A protein surface built from β-strands and their flanking loops poses a mixed chemical problem. Aromatic rings lie beside charged side chains and exposed backbone, so a binder must cover nonpolar surface while replacing the hydrogen bonds that polar groups would otherwise make with water. Here that surface belongs to a sequence annotated as phosphoglycerate kinase from Eggerthellaceae, possibly a single domain, and the binder is a 115-residue nanobody.

Target sequence: MGLDMYLTKRSAAARDEQGEMVAYWRKANHIHGWFERNVAYGELENCELYPVSFEQLMSLGITCQLVKANPESAPVLLPRQEGFFFGSSEYNDDYFMDVDDTLEIIRQVCDALQDGDELFYHAWW

Starting nanobody: QLQLVESGGGLVQAGGSMRLSCAASRNINFNVWGWHRQAPGKQRELVAKISGGRTDYADSVKGRFTISRDNTKNTVYLQMNSLKVEDTAVYYCAAMSFSRVASYWGQGTQVTVSS

Predicted starting complex, target first:
Amino acid sequence: MGLDMYLTKRSAAARDEQGEMVAYWRKANHIHGWFERNVAYGELENCELYPVSFEQLMSLGITCQLVKANPESAPVLLPRQEGFFFGSSEYNDDYFMDVDDTLEIIRQVCDALQDGDELFYHAWW
Amino acid sequence: QLQLVESGGGLVQAGGSMRLSCAASRNINFNVWGWHRQAPGKQRELVAKISGGRTDYADSVKGRFTISRDNTKNTVYLQMNSLKVEDTAVYYCAAMSFSRVASYWGQGTQVTVSS
């Protein structure tokens, strides 16, 4: 069993309030920890959806850019989060691969986001 | 509103089998289904999850439990074999729909495994 992480968009233009998954991570515990601190403002509940603003997503992007530019500061800027089945506690190649993937996700999501669109973070572990 | 309703719980001997069912009150296409359990004094834990063709299981139940779904009945199942006293808990189903941008929980069904 492992941490699965989703970002879902609900389009303001969709007639039936249709949503779609726009991001997926698995065991990217540093990204999950960021959502817990900056979106849930505390402990994230398993299987619950949390609204994410455009500004919050941009802030994650800035954090990821700083980590890439300053890898030695990764434990301060974007710390690993411990948990059963949350993955490695190491700041290794997988850590930075997840950072790169997150930056690409944010670029794509922000490029496609329209006024009134809503984003939600959700995790299952 | 939409409800998830669990059924099939009850008392069973250790080594026995039981099948839980969870049905949605409306015909909604769910993308992710999961079964959680909560034993007395313990935190709720995810034991089985199904999303698309992928299933995932907690180590404590691998090889004994099988999650499956029937989209025509809007129902998910948990087949529990080789039950142990440690499996005693209230079992909750949960589901998520990407298109509705919503998650739902059931009210739970008690499973009691006697030695």

All structures and outcomes here are computed predictions, not measurements. Residues are numbered sequentially along each chain, not by an antibody scheme. Every substitution is in the binder, and each mutant is made from and compared with the baseline, the best design so far.

Given V101->L + S103->Q, the mutant is expected to fall far short of the starting baseline in binding. In CDR3, V101 rests against target T8, R10 and F120, while S103 hydrogen-bonds to the backbone of target C47. The mutant cannot be placed reliably on the target. Both replacements are larger, so crowding is plausible at either position.

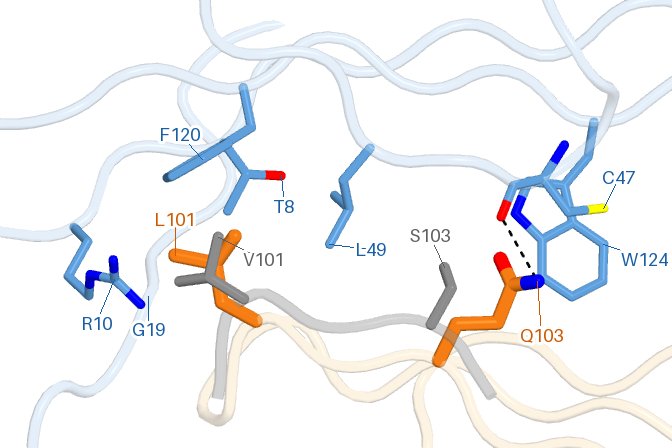
V101->L + S103->Q near target T8, R10, C47 and F120, with old side chains gray, new ones orange and target residues blue. Only one of the repeated predictions is pictured each time, with dashes for its possible hydrogen bonds; the text goes by what most predictions agree on, which may be fewer bonds.

Should F30->I + V32->I be adopted, the target is predicted to be held more tightly. Both lie in CDR1, where position 30 makes no steady target contact before or after. V32 touches target W124, while isoleucine, one carbon larger, also reaches target Y6. Binder K49 gains a hydrogen bond to the W124 backbone, and binder H36 loses its packing against that residue. Bridging the aromatic rings probably helps, though neither substitution is tested alone. Both enter the baseline.

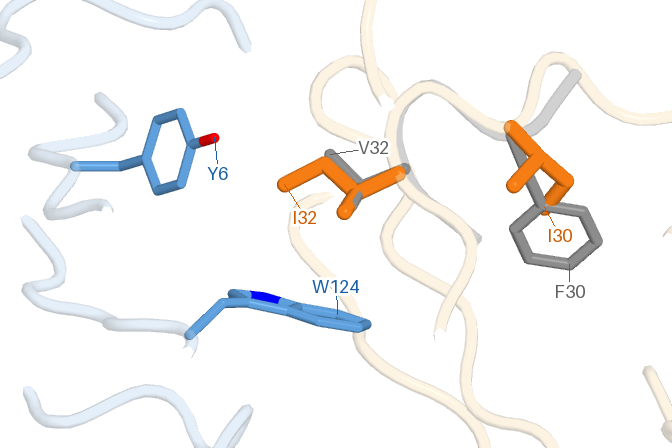
F30->I + V32->I with target Y6 and W124.

D56->Y + M96->N within the binding region strongly disfavors predicted binding. D56 in CDR2 forms a salt bridge with target R26, contacts target M1 and hydrogen-bonds to the backbone of target G2. M96 in CDR3 lies against target L49, H122 and W124. No dependable complex emerges, so the lost charge and the lost packing are both suspects.

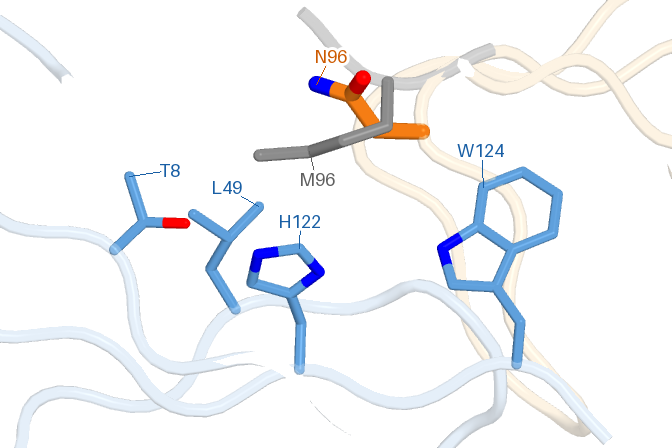
M96->N laid onto the earlier pose, beside target T8, L49, H122 and W124.

The F98->T + S103->H mutant is predicted to associate far less readily than the baseline. The ring of F98 in CDR3 meets target Y6, M21 and H122, a span threonine is unlikely to cover. Histidine, meanwhile, puts a bulky ring where serine bonds to the target C47 backbone. With the mutant's position uncertain, these explanations remain inferences.

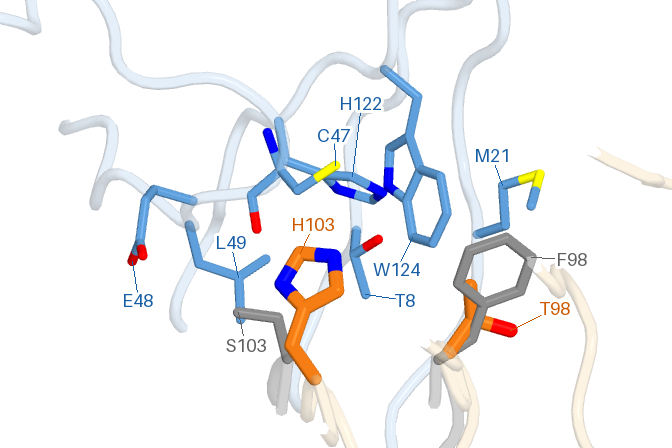
F98->T + S103->H with target M21, C47, H122 and W124.

Given R100->L + S103->N, the mutant is expected to roughly equal the baseline. R100 in CDR3 gives up a salt bridge with target E17, and leucine only grazes target R10. N103 keeps the bond to the target C47 backbone and adds one to target E48, while binder V101 gains a backbone hydrogen bond to R10. Gains and losses may cancel, or each may matter little. Neither substitution is kept.

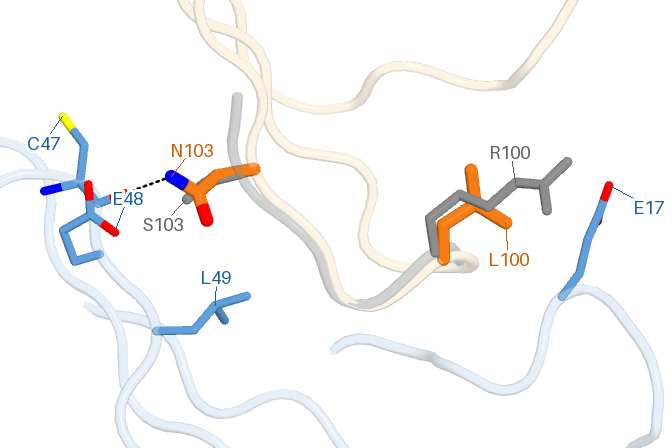
R100->L + S103->N with target E17, C47 and E48.

Should S99->N + R100->Y be adopted, the modelled hold on the target weakens. S99 in CDR3 pairs its backbone with those of target Q18 and G19. Asparagine keeps the G19 pairing and still bonds to Q18, but no longer backbone to backbone. Y100 loses the salt bridge to target E17, and binder F98 leaves target H122. Since the previous mutant loses that bridge without net cost, a disturbed loop may be the better explanation.

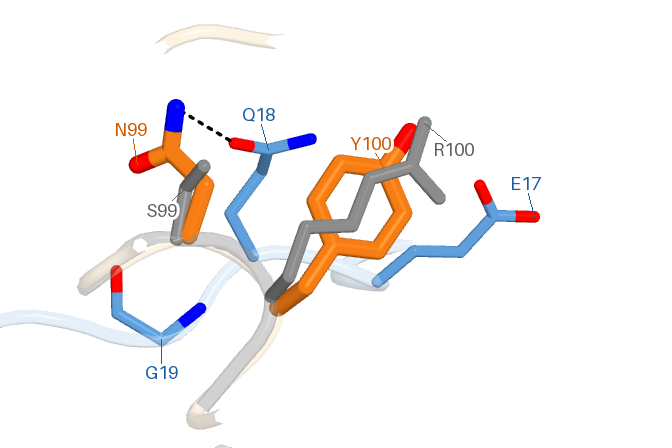
S99->N + R100->Y with target E17, Q18 and G19.

I30->L + I32->V within CDR1 strongly disfavors computed binding. Position 30 still has no lasting contact, while valine retains target W124 but loses target Y6. Binder K49 also lets go of target M1 and the W124 backbone, and binder F98 of target H122. This supports isoleucine at 32, although the contacts do not explain why the drop exceeds the earlier gain, and L30 may contribute indirectly.

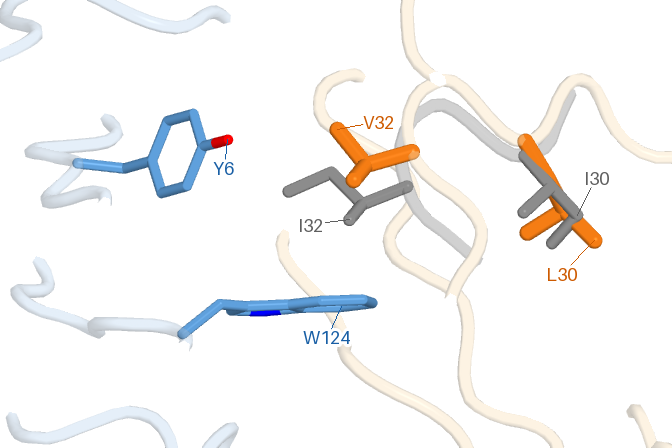
I30->L + I32->V with target Y6 and W124.

The S51->F + A58->W mutant is expected to associate less readily than the baseline. In CDR2, position 51 trades a marginal contact with target Y6 for one with target M21. A58 scarcely reaches target M1, whereas tryptophan packs against it and target F85. The binder shifts, gaining contacts that include a backbone bond from its L46 to target W125, but I32 leaves Y6 and K49 leaves target M1 and G2. Added bulk apparently costs more in fit than it returns.

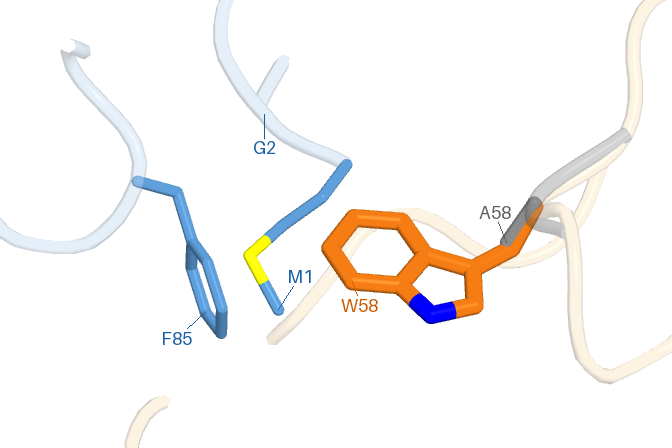
A58->W near target M1, G2 and F85, with the old binder laid onto the new pose.

Given W33->F + F98->A, predicted binding falls short of the baseline. Either ring at CDR1 position 33 only brushes target W124. Alanine at 98 gives up the packing against target Y6, M21 and H122, leaving faint contact with target T8 and G19, and binder K49 loses target M1 and G2. The missing F98 ring is the likelier cause, though W33 could matter to the nanobody's own fold.

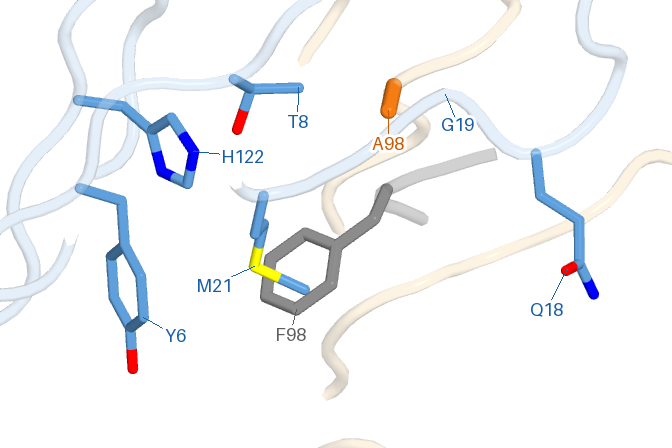
F98->A with target Y6, T8, G19, M21 and H122.

Should K49->R + V101->S be adopted, the target is predicted to be held far more weakly. Binder K49 in CDR2 forms a salt bridge with target D4 and bonds to the backbones of target G2 and W124. Arginine keeps the charge, but its broad, flat tip may not fit those partners. Serine also removes nonpolar surface facing target T8, R10 and F120. No trustworthy pose is available to distinguish these effects.

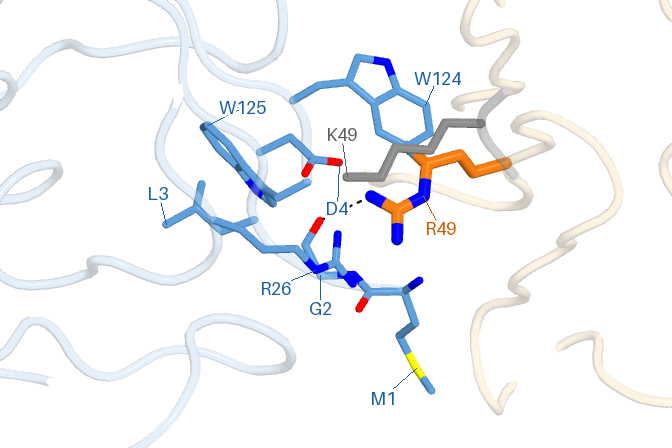
K49->R with target G2, D4, R26 and W124.

S51->Q + R100->V within the binding loops favors predicted binding. Serine hardly reaches target Y6, while the longer glutamine packs against it and forms a hydrogen bond. V100 gives up the salt bridge to target E17 and just skims target R10. Binder K49 exchanges its contacts with target M1 and G2 for a bond to Y6 and moves away from the like charge of target R26. Framework H36 and W105 gain packing against target W124 and N46, respectively. Better bonding around Y6 plausibly contributes, and the pair joins the baseline.

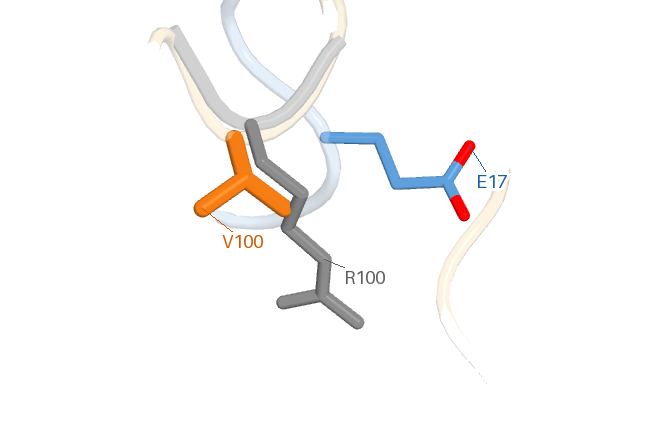
R100->V with target E17.

The G34->E + F98->L mutant is computed to associate far less readily than this baseline. G34 in CDR1 lies just within reach of target W124, where glutamate may introduce both crowding and a buried charge. Leucine remains hydrophobic but lacks the flat ring that F98 now presents to target Y6, E20 and M21. The mutant finds no convincing binding position, so its contacts are unknown.

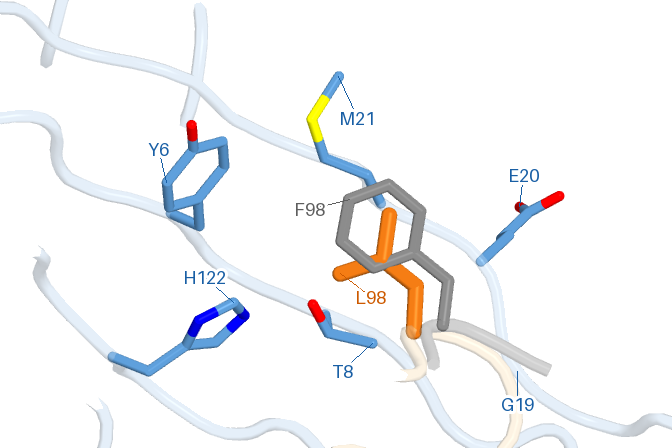
F98->L laid onto the earlier pose, beside target Y6, E20 and M21.

Given K49->I + Q51->Y, binding is expected to fall far below the baseline. Isoleucine packs against target Y6 and W124 but cannot reproduce lysine's salt bridge to target D4 or its hydrogen bond to Y6. Y51 contacts target Y6 and M21 and bonds to target T8 and the M21 backbone. Binder Y57 and S99 lose backbone bonds to target M1 and G19, respectively. The new contacts seem a poor exchange for the polar network.

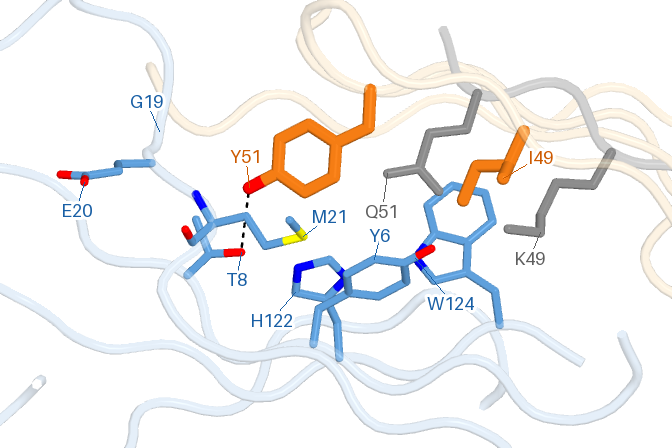
K49->I + Q51->Y with target Y6, T8, M21 and W124.

Should I32->A + Y57->W be adopted, the predicted grip becomes much weaker. Alanine still touches target W124 but cannot reach target Y6, and binder K49 loses its bond to Y6 too. In CDR2, W57 loses the backbone pairing with target M1. Shortening residue 32 again accompanies a large loss, although the two substitutions cannot be separated.

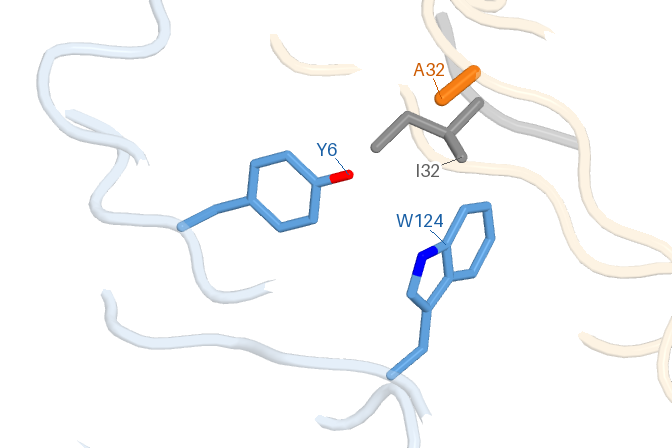
I32->A with target Y6 and W124.

A94->V + M96->D within CDR3 favors modelled binding. Valine keeps alanine's contact with target W124 and adds target C47. Methionine lies across target T8, L49, H122 and W124, whereas aspartate packs against H122 and W124 and hydrogen-bonds to both. Their ring NH groups can donate to a carboxylate, which may repay the cost of burying it. Binder Y57 loses its backbone bond to target M1, so that bond appears dispensable. The earlier mutant carrying the similarly sized N96 fares very differently, perhaps because of charge or its accompanying D56->Y. Both substitutions are carried forward.

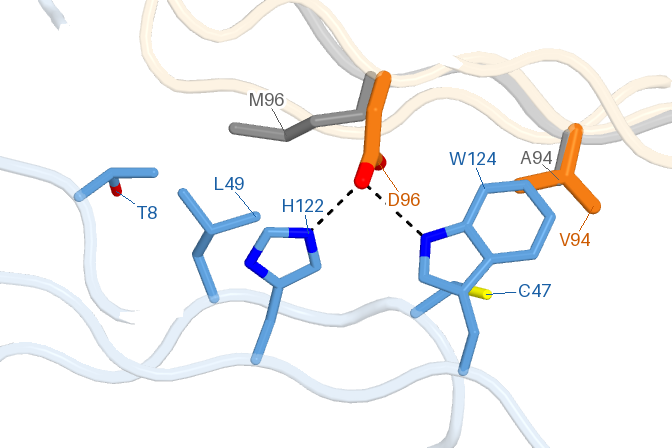
A94->V + M96->D with target C47, L49, H122 and W124.

The D56->V + F98->H mutant is predicted to associate much less readily than the baseline. Valine cannot keep aspartate's salt bridge to target R26 or its side-chain bond to the target M1 backbone. Histidine offers a smaller, more polar ring where F98 meets target Y6, T8, E20 and M21. The complex is too uncertain to read, and either change could be responsible.

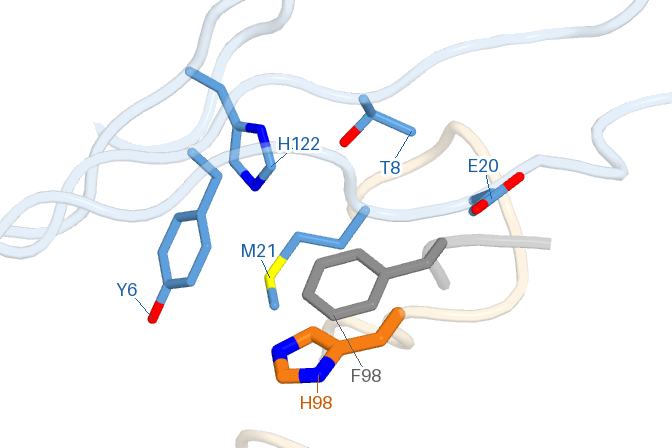
F98->H with target Y6, T8, E20 and M21.

Given I32->L + D56->Y, the mutant is expected to bind far more weakly than the baseline. Leucine preserves contact with target Y6 and W124. Tyrosine still lies against target M1 but loses the bond to its backbone and the salt bridge to target R26. Binder K49 also loses its bond to Y6, and binder F98 its contact with target E20. Removing D56 is the likelier cause, though leucine's different branching may contribute.

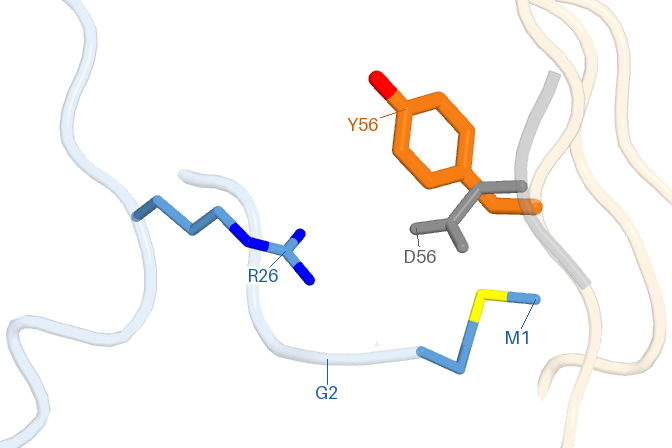
D56->Y with target M1, G2 and R26.

The best design overall carries F30->I + V32->I + S51->Q + A94->V + M96->D + R100->V. Its interface is modelled with confidence, and its predicted binding is far better than the start's.

Final nanobody: QLQLVESGGGLVQAGGSMRLSCAASRNININIWGWHRQAPGKQRELVAKIQGGRTDYADSVKGRFTISRDNTKNTVYLQMNSLKVEDTAVYYCVADSFSVVASYWGQGTQVTVSS

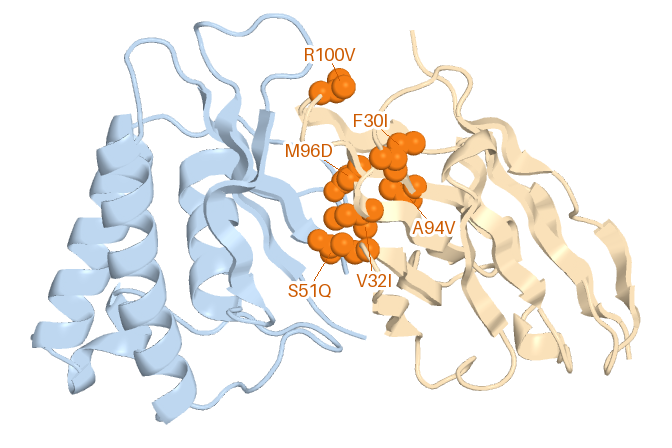
The whole final complex, with the target pale blue, the binder pale orange and side chains that differ from the start as orange spheres.

The predictions favor a binder that surrounds target Y6 and W124 with well-fitted side chains and satisfies the polar groups among them. On the binder, that means isoleucine at 32 to span both rings, valine at 94 against W124 and phenylalanine at 98 against target Y6 and M21. Glutamine at 51 bonds to Y6, and aspartate at 96 to target H122 and W124. Complementary charges complete the core, with lysine at 49 facing target D4 and aspartate at 56 facing target R26.

Around that core, the favored binder keeps S99 paired with the target backbone, a compact nonpolar residue at 101 and a small hydrogen-bonding residue at 103, while position 100 need not be charged. Because substitutions come in pairs, these individual preferences are inferences. The predictions argue against shortening residue 32, replacing K49, D56 or F98, placing a charged side chain at 34, and adding large aromatics to CDR2 merely to gain contact.